A helical minibinder against a LytTR family DNA-binding domain protein

The surface covered by the binder had two parts: strands bearing hydrophobic and positively charged side chains, and an adjoining loop and helix with a mixture of polar and nonpolar groups. It belonged to a LytTR family transcriptional regulator DNA-binding domain-containing protein from Megasphaera. All structures and binding outcomes described here were computed, and none came from measurement.

Target sequence: MRKKVIFRLVGGGIQVEEINHILFVESNGHVQQVHTVDGSMLETRQSLLAMLQTFETLAPGQFVSPGKGYIVNQSAIHIIKSEYIEVKGHKIPLAKRKYRQFQEDYFKFIFSKDE

Starting binder, 63 residues: NEFLASLTESQFAEIFQEKFDEFEKAMEEIGGSYDQDELDQIEFRFLQRFNALYAAWEEAKAQ

Modelled complex:
């Protein structure tokens, strides 16, 4: 039961990723940088919001936006603090007004996996 | 489905790339007529279709 996501790469070609291998996505100008578990990064012009909805369809509750320009895989979060989330050593800004909801979503995700 | 089962991963990738490029071209032609939320929804539905096709392709190859 391993869902996959297809990305159209900047510069040509496609890349298929197992959804659990996606750590976070960061917007950089007109491209989205998708960071994967092996430490590599791919770039795509696919819309960040379209990607988030795609991820929600394939893995409900697993991916969330901590702030503008970011998507994070909740399974990959190591640290949550009021001002940032840490994923595999990367600090990702957490919008102040989203902190409480982000924690609630994270707890729901973690406890639903216990079942 | 028999057509899907006949494709290699490379062939599937080429089809997706071609369709995505056609999609991007169409989006450029309509981009001024829609707001960003509408454009994001159109792209989401496109991606949803292709991710579903990939899953179906994987199932067909697994038989």
């Amino acid at each position: 039961m391993r869902k996959k996501v297809i990305f159209r790469l900047v510069g040509g070609g496609i890349q298929v990723e197992e959804i659990n291998h996606i750590l976070f996505v960061e917007s950089n100008g007109h491209v989205q940088q998708v960071h994967t578990v092996d430490g590599s990064m791919l770039e795509t012009r696919q819309s960040l919001l379209a990607m988030l909805q795609t991820f929600e369809t394939l893995a409900p509750g697993q991916f969330v936006s901590p702030g503008k320009g970011y998507i994070v895989n909740q399974s990959a979060i190591h640290i949550i603090k009021s001002e940032y989330i840490e994923v595999k050593g990367h600090k990702i800004p957490l919008a102040k007004r989203k902190y409480r909801q982000f924690q609630e979503d994270y707890f729901k995700f973690i406890f639903s996996k216990d079942e | 489905n028999e057509f899907l089962a006949s494709l290699t991963e490379s062939q599937f990738a080429e089809i997706f790339q071609e369709k995505f490029d056609e999609f991007e071209k169409a989006m450029e032609e309509i981009g001024g007529s829609y707001d960003q939320d509408e454009l994001d929804q159109i792209e989401f539905r496109f991606l949803q279709r292709f991710n579903a096709l990939y899953a179906a392709w994987e199932e067909a190859k697994a038989q």

The binder's second helix lay against target I6, R8 and I14 on the strands. Its third helix reached from the target loop at Q46 and S47, past the target helix at A50 and Q53, to target K4 and V16. Each variant was made from the running best and compared with it.

With Q17D, in the second helix, predicted binding was improved. Binder Q17 had rested against target R8 and hydrogen-bonded to the backbone of target G13. The aspartate kept that bond, packed against G13 and formed a salt bridge with R8, while binder N51 gained contact with target V5. A shorter polar side chain able to engage the arginine probably suited the site. Q17D was carried forward.

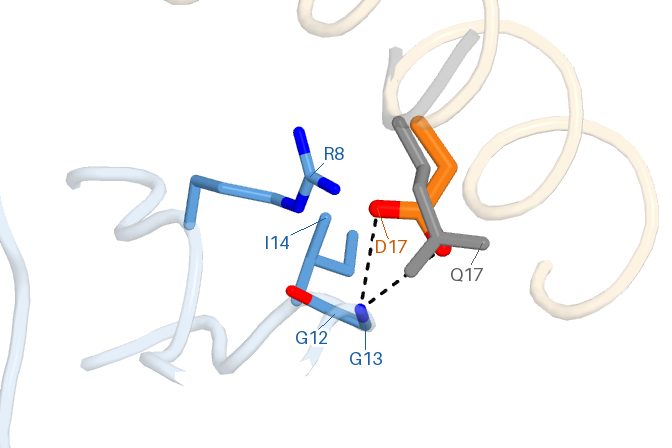
Q17D near target R8, G12, G13 and I14, with the old side chain gray, the new one orange and target residues blue, as in all close-ups. Dashes in these pictures mark polar contacts in a single prediction; only those that persist from model to model count as bonds in the text.

D40G, in the third helix, ranked lower. The aspartate had hydrogen-bonded to target S47 and leaned on target L49, whereas glycine only grazed target A50 and Q53. Binder E43 picked up a hydrogen bond to S47, and binder N51 lost contact with target V5. The missing side chain was a likely cause, perhaps compounded by glycine's tendency to loosen helices.

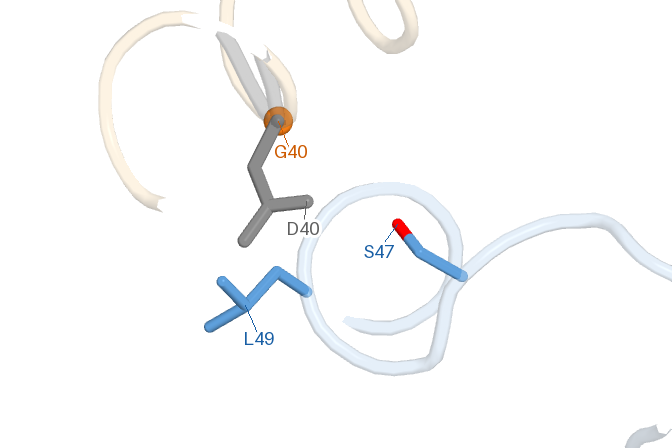
D40G beside target S47 and L49.

The predicted effect of F16I, in the second helix, was positive. Phenylalanine had touched target I6, R8 and I14, and isoleucine kept to I6 and I14. Binder F20 left target Q46 to join this hydrophobic patch, and binder E24 gained a salt bridge with R8. The smaller residue seemed to let its neighbors settle onto the strands, and F16I joined the running best.

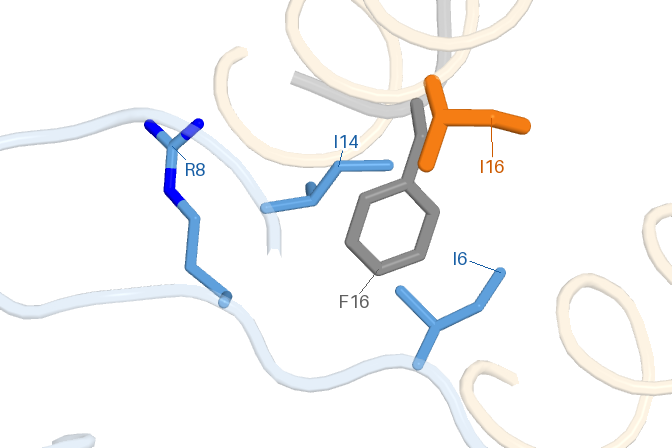
F16I with target I6, R8 and I14.

N51M, in the third helix, made the design less likely to bind, by the model. Asparagine had touched target V5 and hydrogen-bonded to the backbone of target I6. Methionine lay against target V5, I6 and T54 without that bond, and binder L47 lost contact with target Q46. Added packing apparently did not make up for depriving the strand backbone of a polar partner.

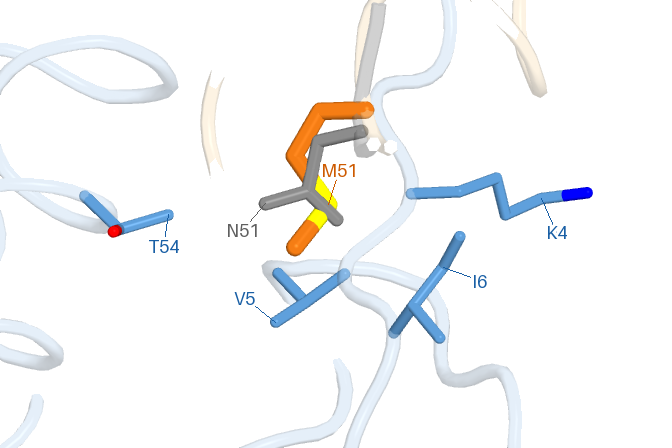
N51M among target K4, V5, I6 and T54.

F20A+E24K, both in the second helix, ranked far lower, and the binder could not be placed reliably. In the running best, F20 had covered target I6, R8 and I14, and E24 had paired with R8. Alanine removed a broad nonpolar surface, and lysine put a positive charge where an acid had faced the arginine. Either could have been damaging, and their effects were not separated.

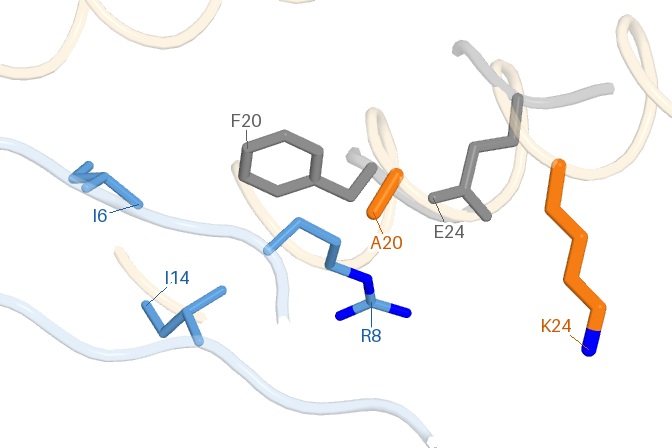
F20A+E24K with target I6, R8 and I14.

For D40H, predicted binding was reduced. Histidine still reached target L49 but lost the hydrogen bond to target S47, which again bonded to binder E43. Since glycine and histidine both gave up this bond and both fell behind, the position appeared to need the aspartate's polar interaction as well as its packing.

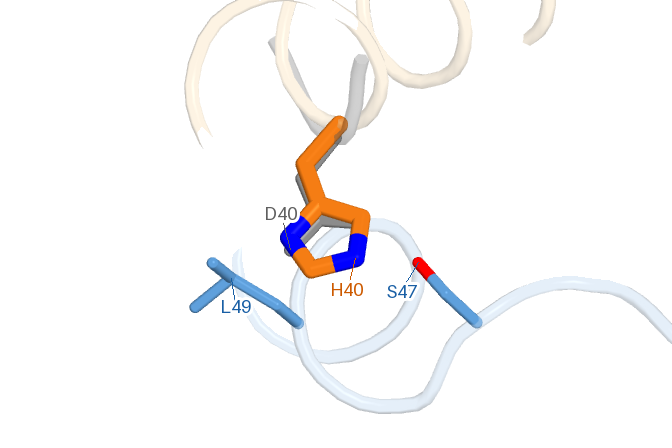
D40H next to target S47 and L49.

I16Y had a negative predicted effect. Tyrosine added target R8 to the contacts with target I6 and I14, much like the original phenylalanine. Binder F20 withdrew from the two isoleucines toward target Q46, and binder E24 lost its salt bridge with R8. This reversal supported the idea that an aromatic ring at binder position 16 kept its neighbors from better contacts.

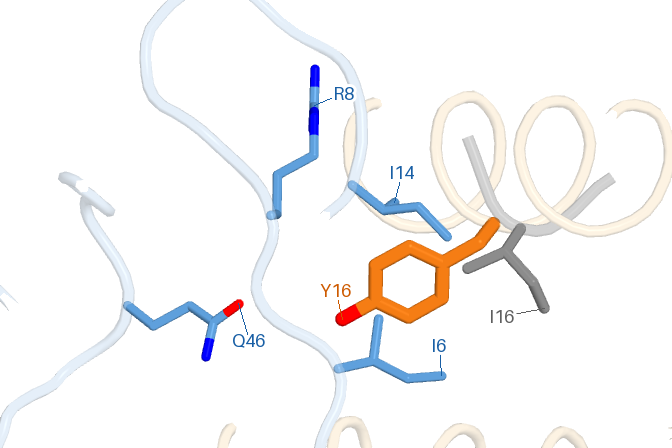
I16Y with target I6, R8, I14 and Q46.

The variant D17V+D40H was much less likely to bind, by the model, and gave no dependable bound arrangement. It removed both the aspartate that engaged target R8 and G13 and the one that bonded to target S47. D40H alone had cost less, suggesting that valine, with no polar side-chain group to offer the arginine, added to the harm.

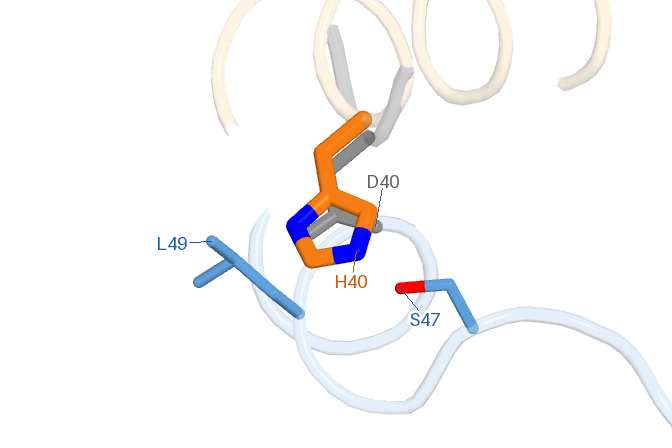
D40H of D17V+D40H, overlaid on the earlier design's pose, with target S47 and L49.

D17I+Y54D ranked far below the running best, with its position on the target uncertain. Isoleucine could not reproduce the aspartate's salt bridge to target R8. In the third helix, Y54 had lain across target K4, I6 and V16, a largely nonpolar surface probably ill suited to a small charged residue. The loss could not be assigned to either substitution alone.

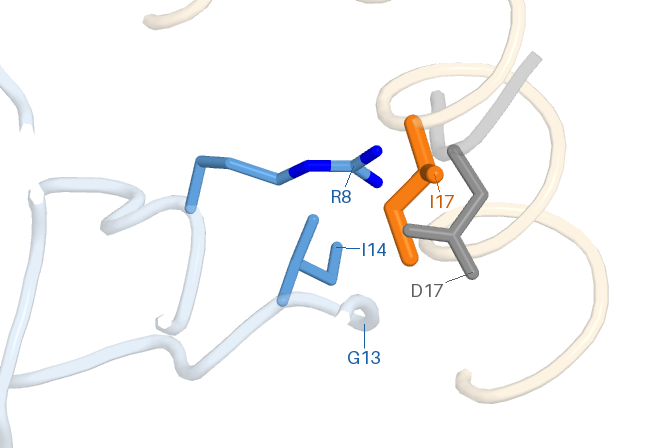
D17I of D17I+Y54D, overlaid on the earlier design's pose, with target R8, G13 and I14.

With F44L+L47V, in the middle of the third helix, predicted binding was greatly reduced, and no trustworthy complex emerged. Binder F44 had covered target A50, Q53 and T54, and binder L47 had met target Q46 and A50. Both replacements were hydrophobic but smaller, so together they may have left too little bulk against the target helix.

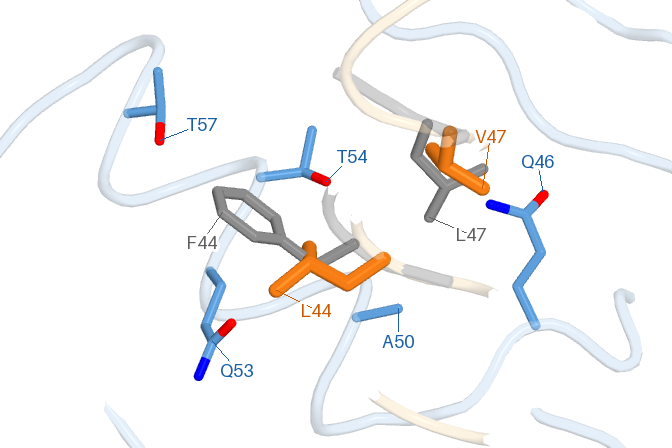
F44L+L47V with target Q46, A50, Q53, T54 and T57.

E43K, also in the third helix, had a strongly negative predicted effect and left the binding mode unresolved. Glutamate had fitted against target Q46, S47 and A50 and hydrogen-bonded to the S47 backbone. A carboxylate can accept a hydrogen bond from a backbone amide, whereas lysine's charged amine cannot, so the substitution probably removed an anchor on the loop.

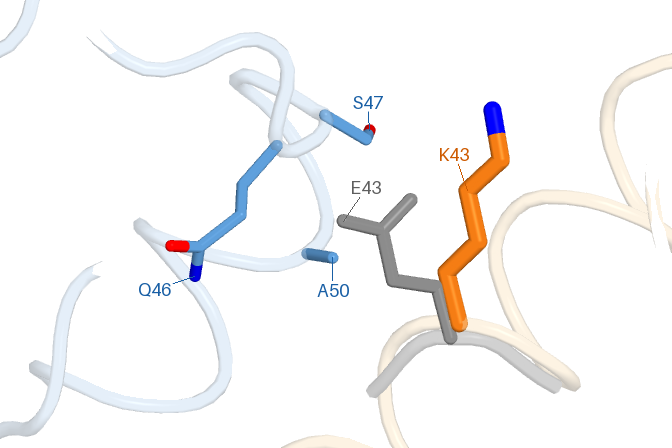
E43K with target Q46, S47 and A50.

G31A+F50M ranked far higher and became the running best. Binder position 31, in the second helix, had no persistent target contact before or after, and position 50, in the third, only brushed target I6 with either side chain. The contacts did not explain the gain. Alanine may have steadied its helix, or methionine may have eased packing within the binder, but neither was tested alone.

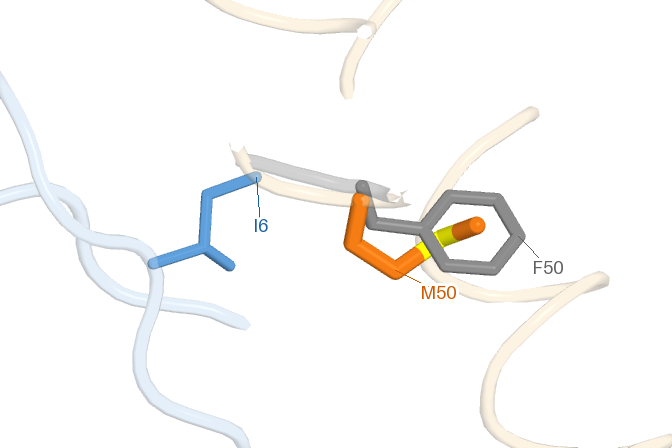
F50M of G31A+F50M near target I6.

D35S left predicted binding essentially unchanged. The position lay in the loop between the binder's second and third helices, where neither residue made lasting contact with the target, consistent with the neutral result. The running best kept D35.

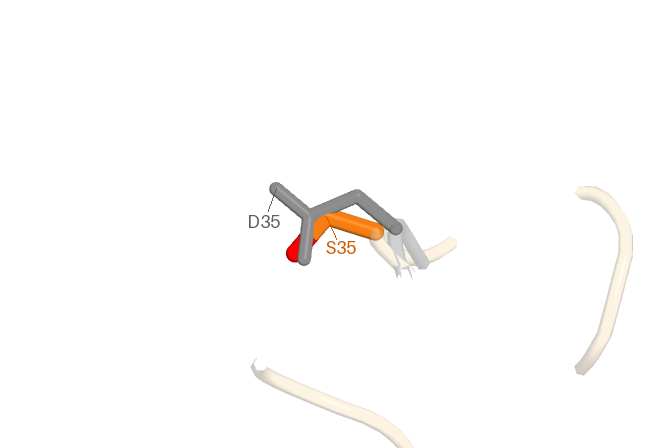
D35S, with no target residue close enough to be drawn.

E58N, toward the end of the third helix, ranked lower. Glutamate had formed a salt bridge with target K4, and the shorter, neutral asparagine found no regular partner. The charge pair seemed to contribute even at the edge of the interface.

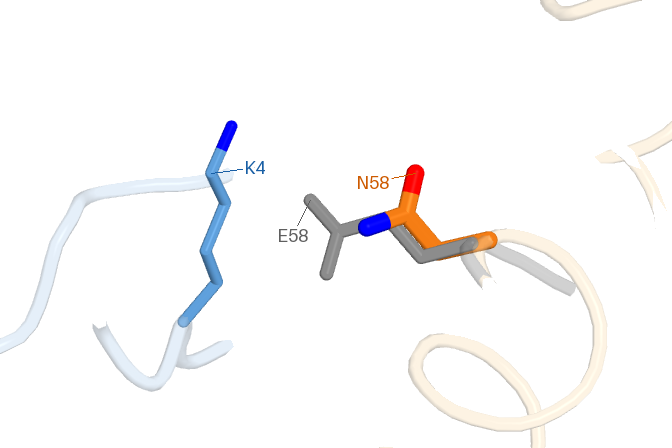
E58N with target K4.

With E43N, the design was far less likely to bind, by the model. Asparagine only skimmed target A50, giving up the glutamate's packing against target Q46 and S47 and its bond to the S47 backbone. Taken with E43K, this suggested that the position needed both reach and a hydrogen-bond acceptor, possibly a negatively charged one.

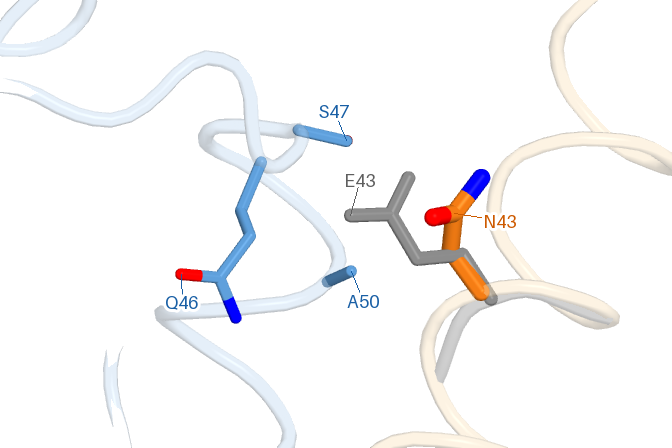
E43N with target Q46, S47 and A50.

The predicted effect of E24Q+N51M was negative. Glutamine lost the glutamate's hold on target R8, and methionine again exchanged the bond to the target I6 backbone for wider packing. Binder D17 gained backbone-mediated hydrogen bonds with target R8 and G13, but binder I16 parted from target I6, and binder L47 from target Q46. N51M had already been unfavorable alone, so the share due to E24Q remained unclear.

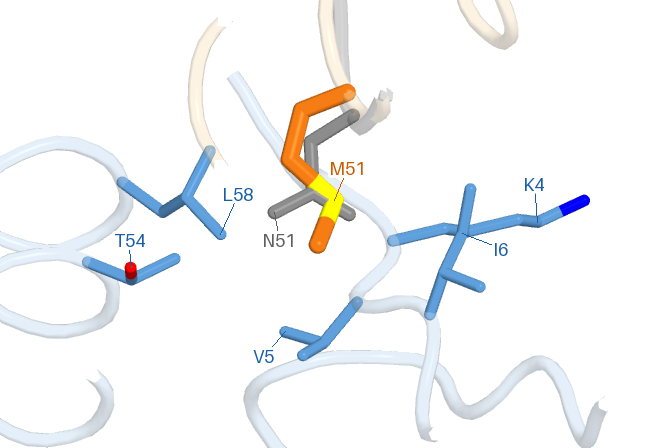
N51M of E24Q+N51M among target K4, V5, I6, T54 and L58.

For F12L+D17S, both in the second helix, predicted binding was improved, and the pair was kept. Neither residue at binder position 12 engaged the target consistently. Serine replaced the salt bridge to target R8 with a hydrogen bond and gave up the aspartate's contacts, by then with target G13 and the backbone of target I14. Binder L47 also lost contact with target Q46. These changes did not account for the gain, and neither substitution could be credited alone, but a charge at position 17 was evidently dispensable in this setting.

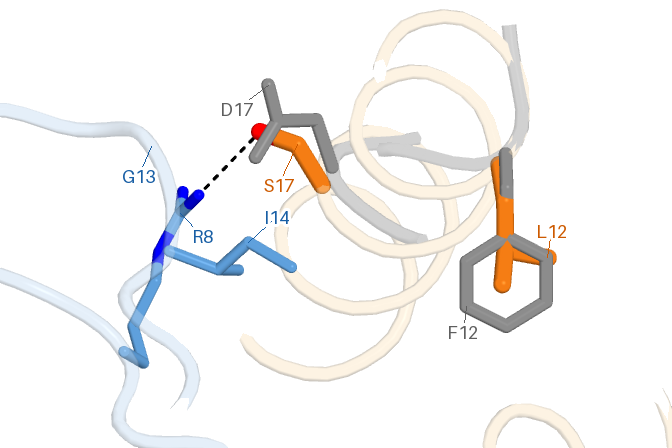
F12L+D17S with target R8, G13 and I14.

This variant was the best overall and ranked far higher than the start, with a confidently predicted interface. Relative to the starting binder, it carried F12L+F16I+Q17S+G31A+F50M.

Final binder: NEFLASLTESQLAEIISEKFDEFEKAMEEIAGSYDQDELDQIEFRFLQRMNALYAAWEEAKAQ

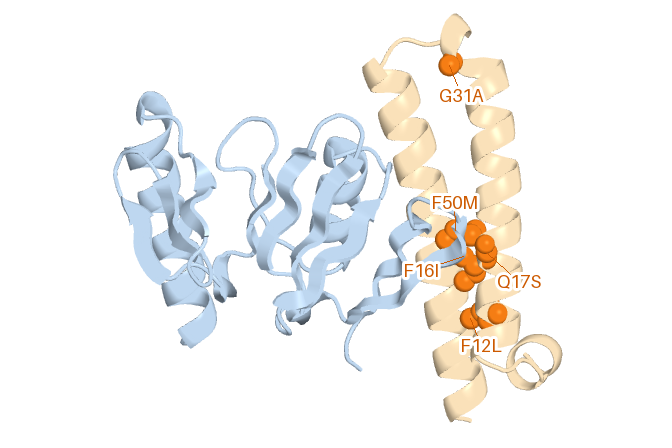
The whole final complex, with the target pale blue, the binder pale orange and the side chains that differ from the start as orange spheres.

On the target's strands, the predictions favored a hydrophobic patch bordered by polar partners. Binder I16 and F20 covered target I6 and I14, with binder A13 alongside, while binder S17, D21 and E24 surrounded target R8. Binder position 16 did best with a compact aliphatic residue, and position 17 with a short polar one. Binder N51 supplied an amide for the target I6 backbone, Y54 a broad ring for target K4, I6 and V16, and E58 an acid for K4.

On the target's loop and helix, the predictions favored aspartate at binder position 40 and especially glutamate at 43, both bonded to target S47. Bulky hydrophobic residues at binder positions 44 and 47 covered target A50, and binder Q41 bonded to target Q53. Outside the main contacts, binder A31 and M50 were favored as a pair. The choices to avoid, by the model, were an aromatic ring at 16, glycine or histidine at 40, lysine or asparagine at 43, methionine at 51 and loss of the acid at 58. On the less direct evidence of paired substitutions, the predictions also disfavored a nonpolar residue at 17, a positive charge at 24, and smaller side chains at 20, 44, 47 and 54.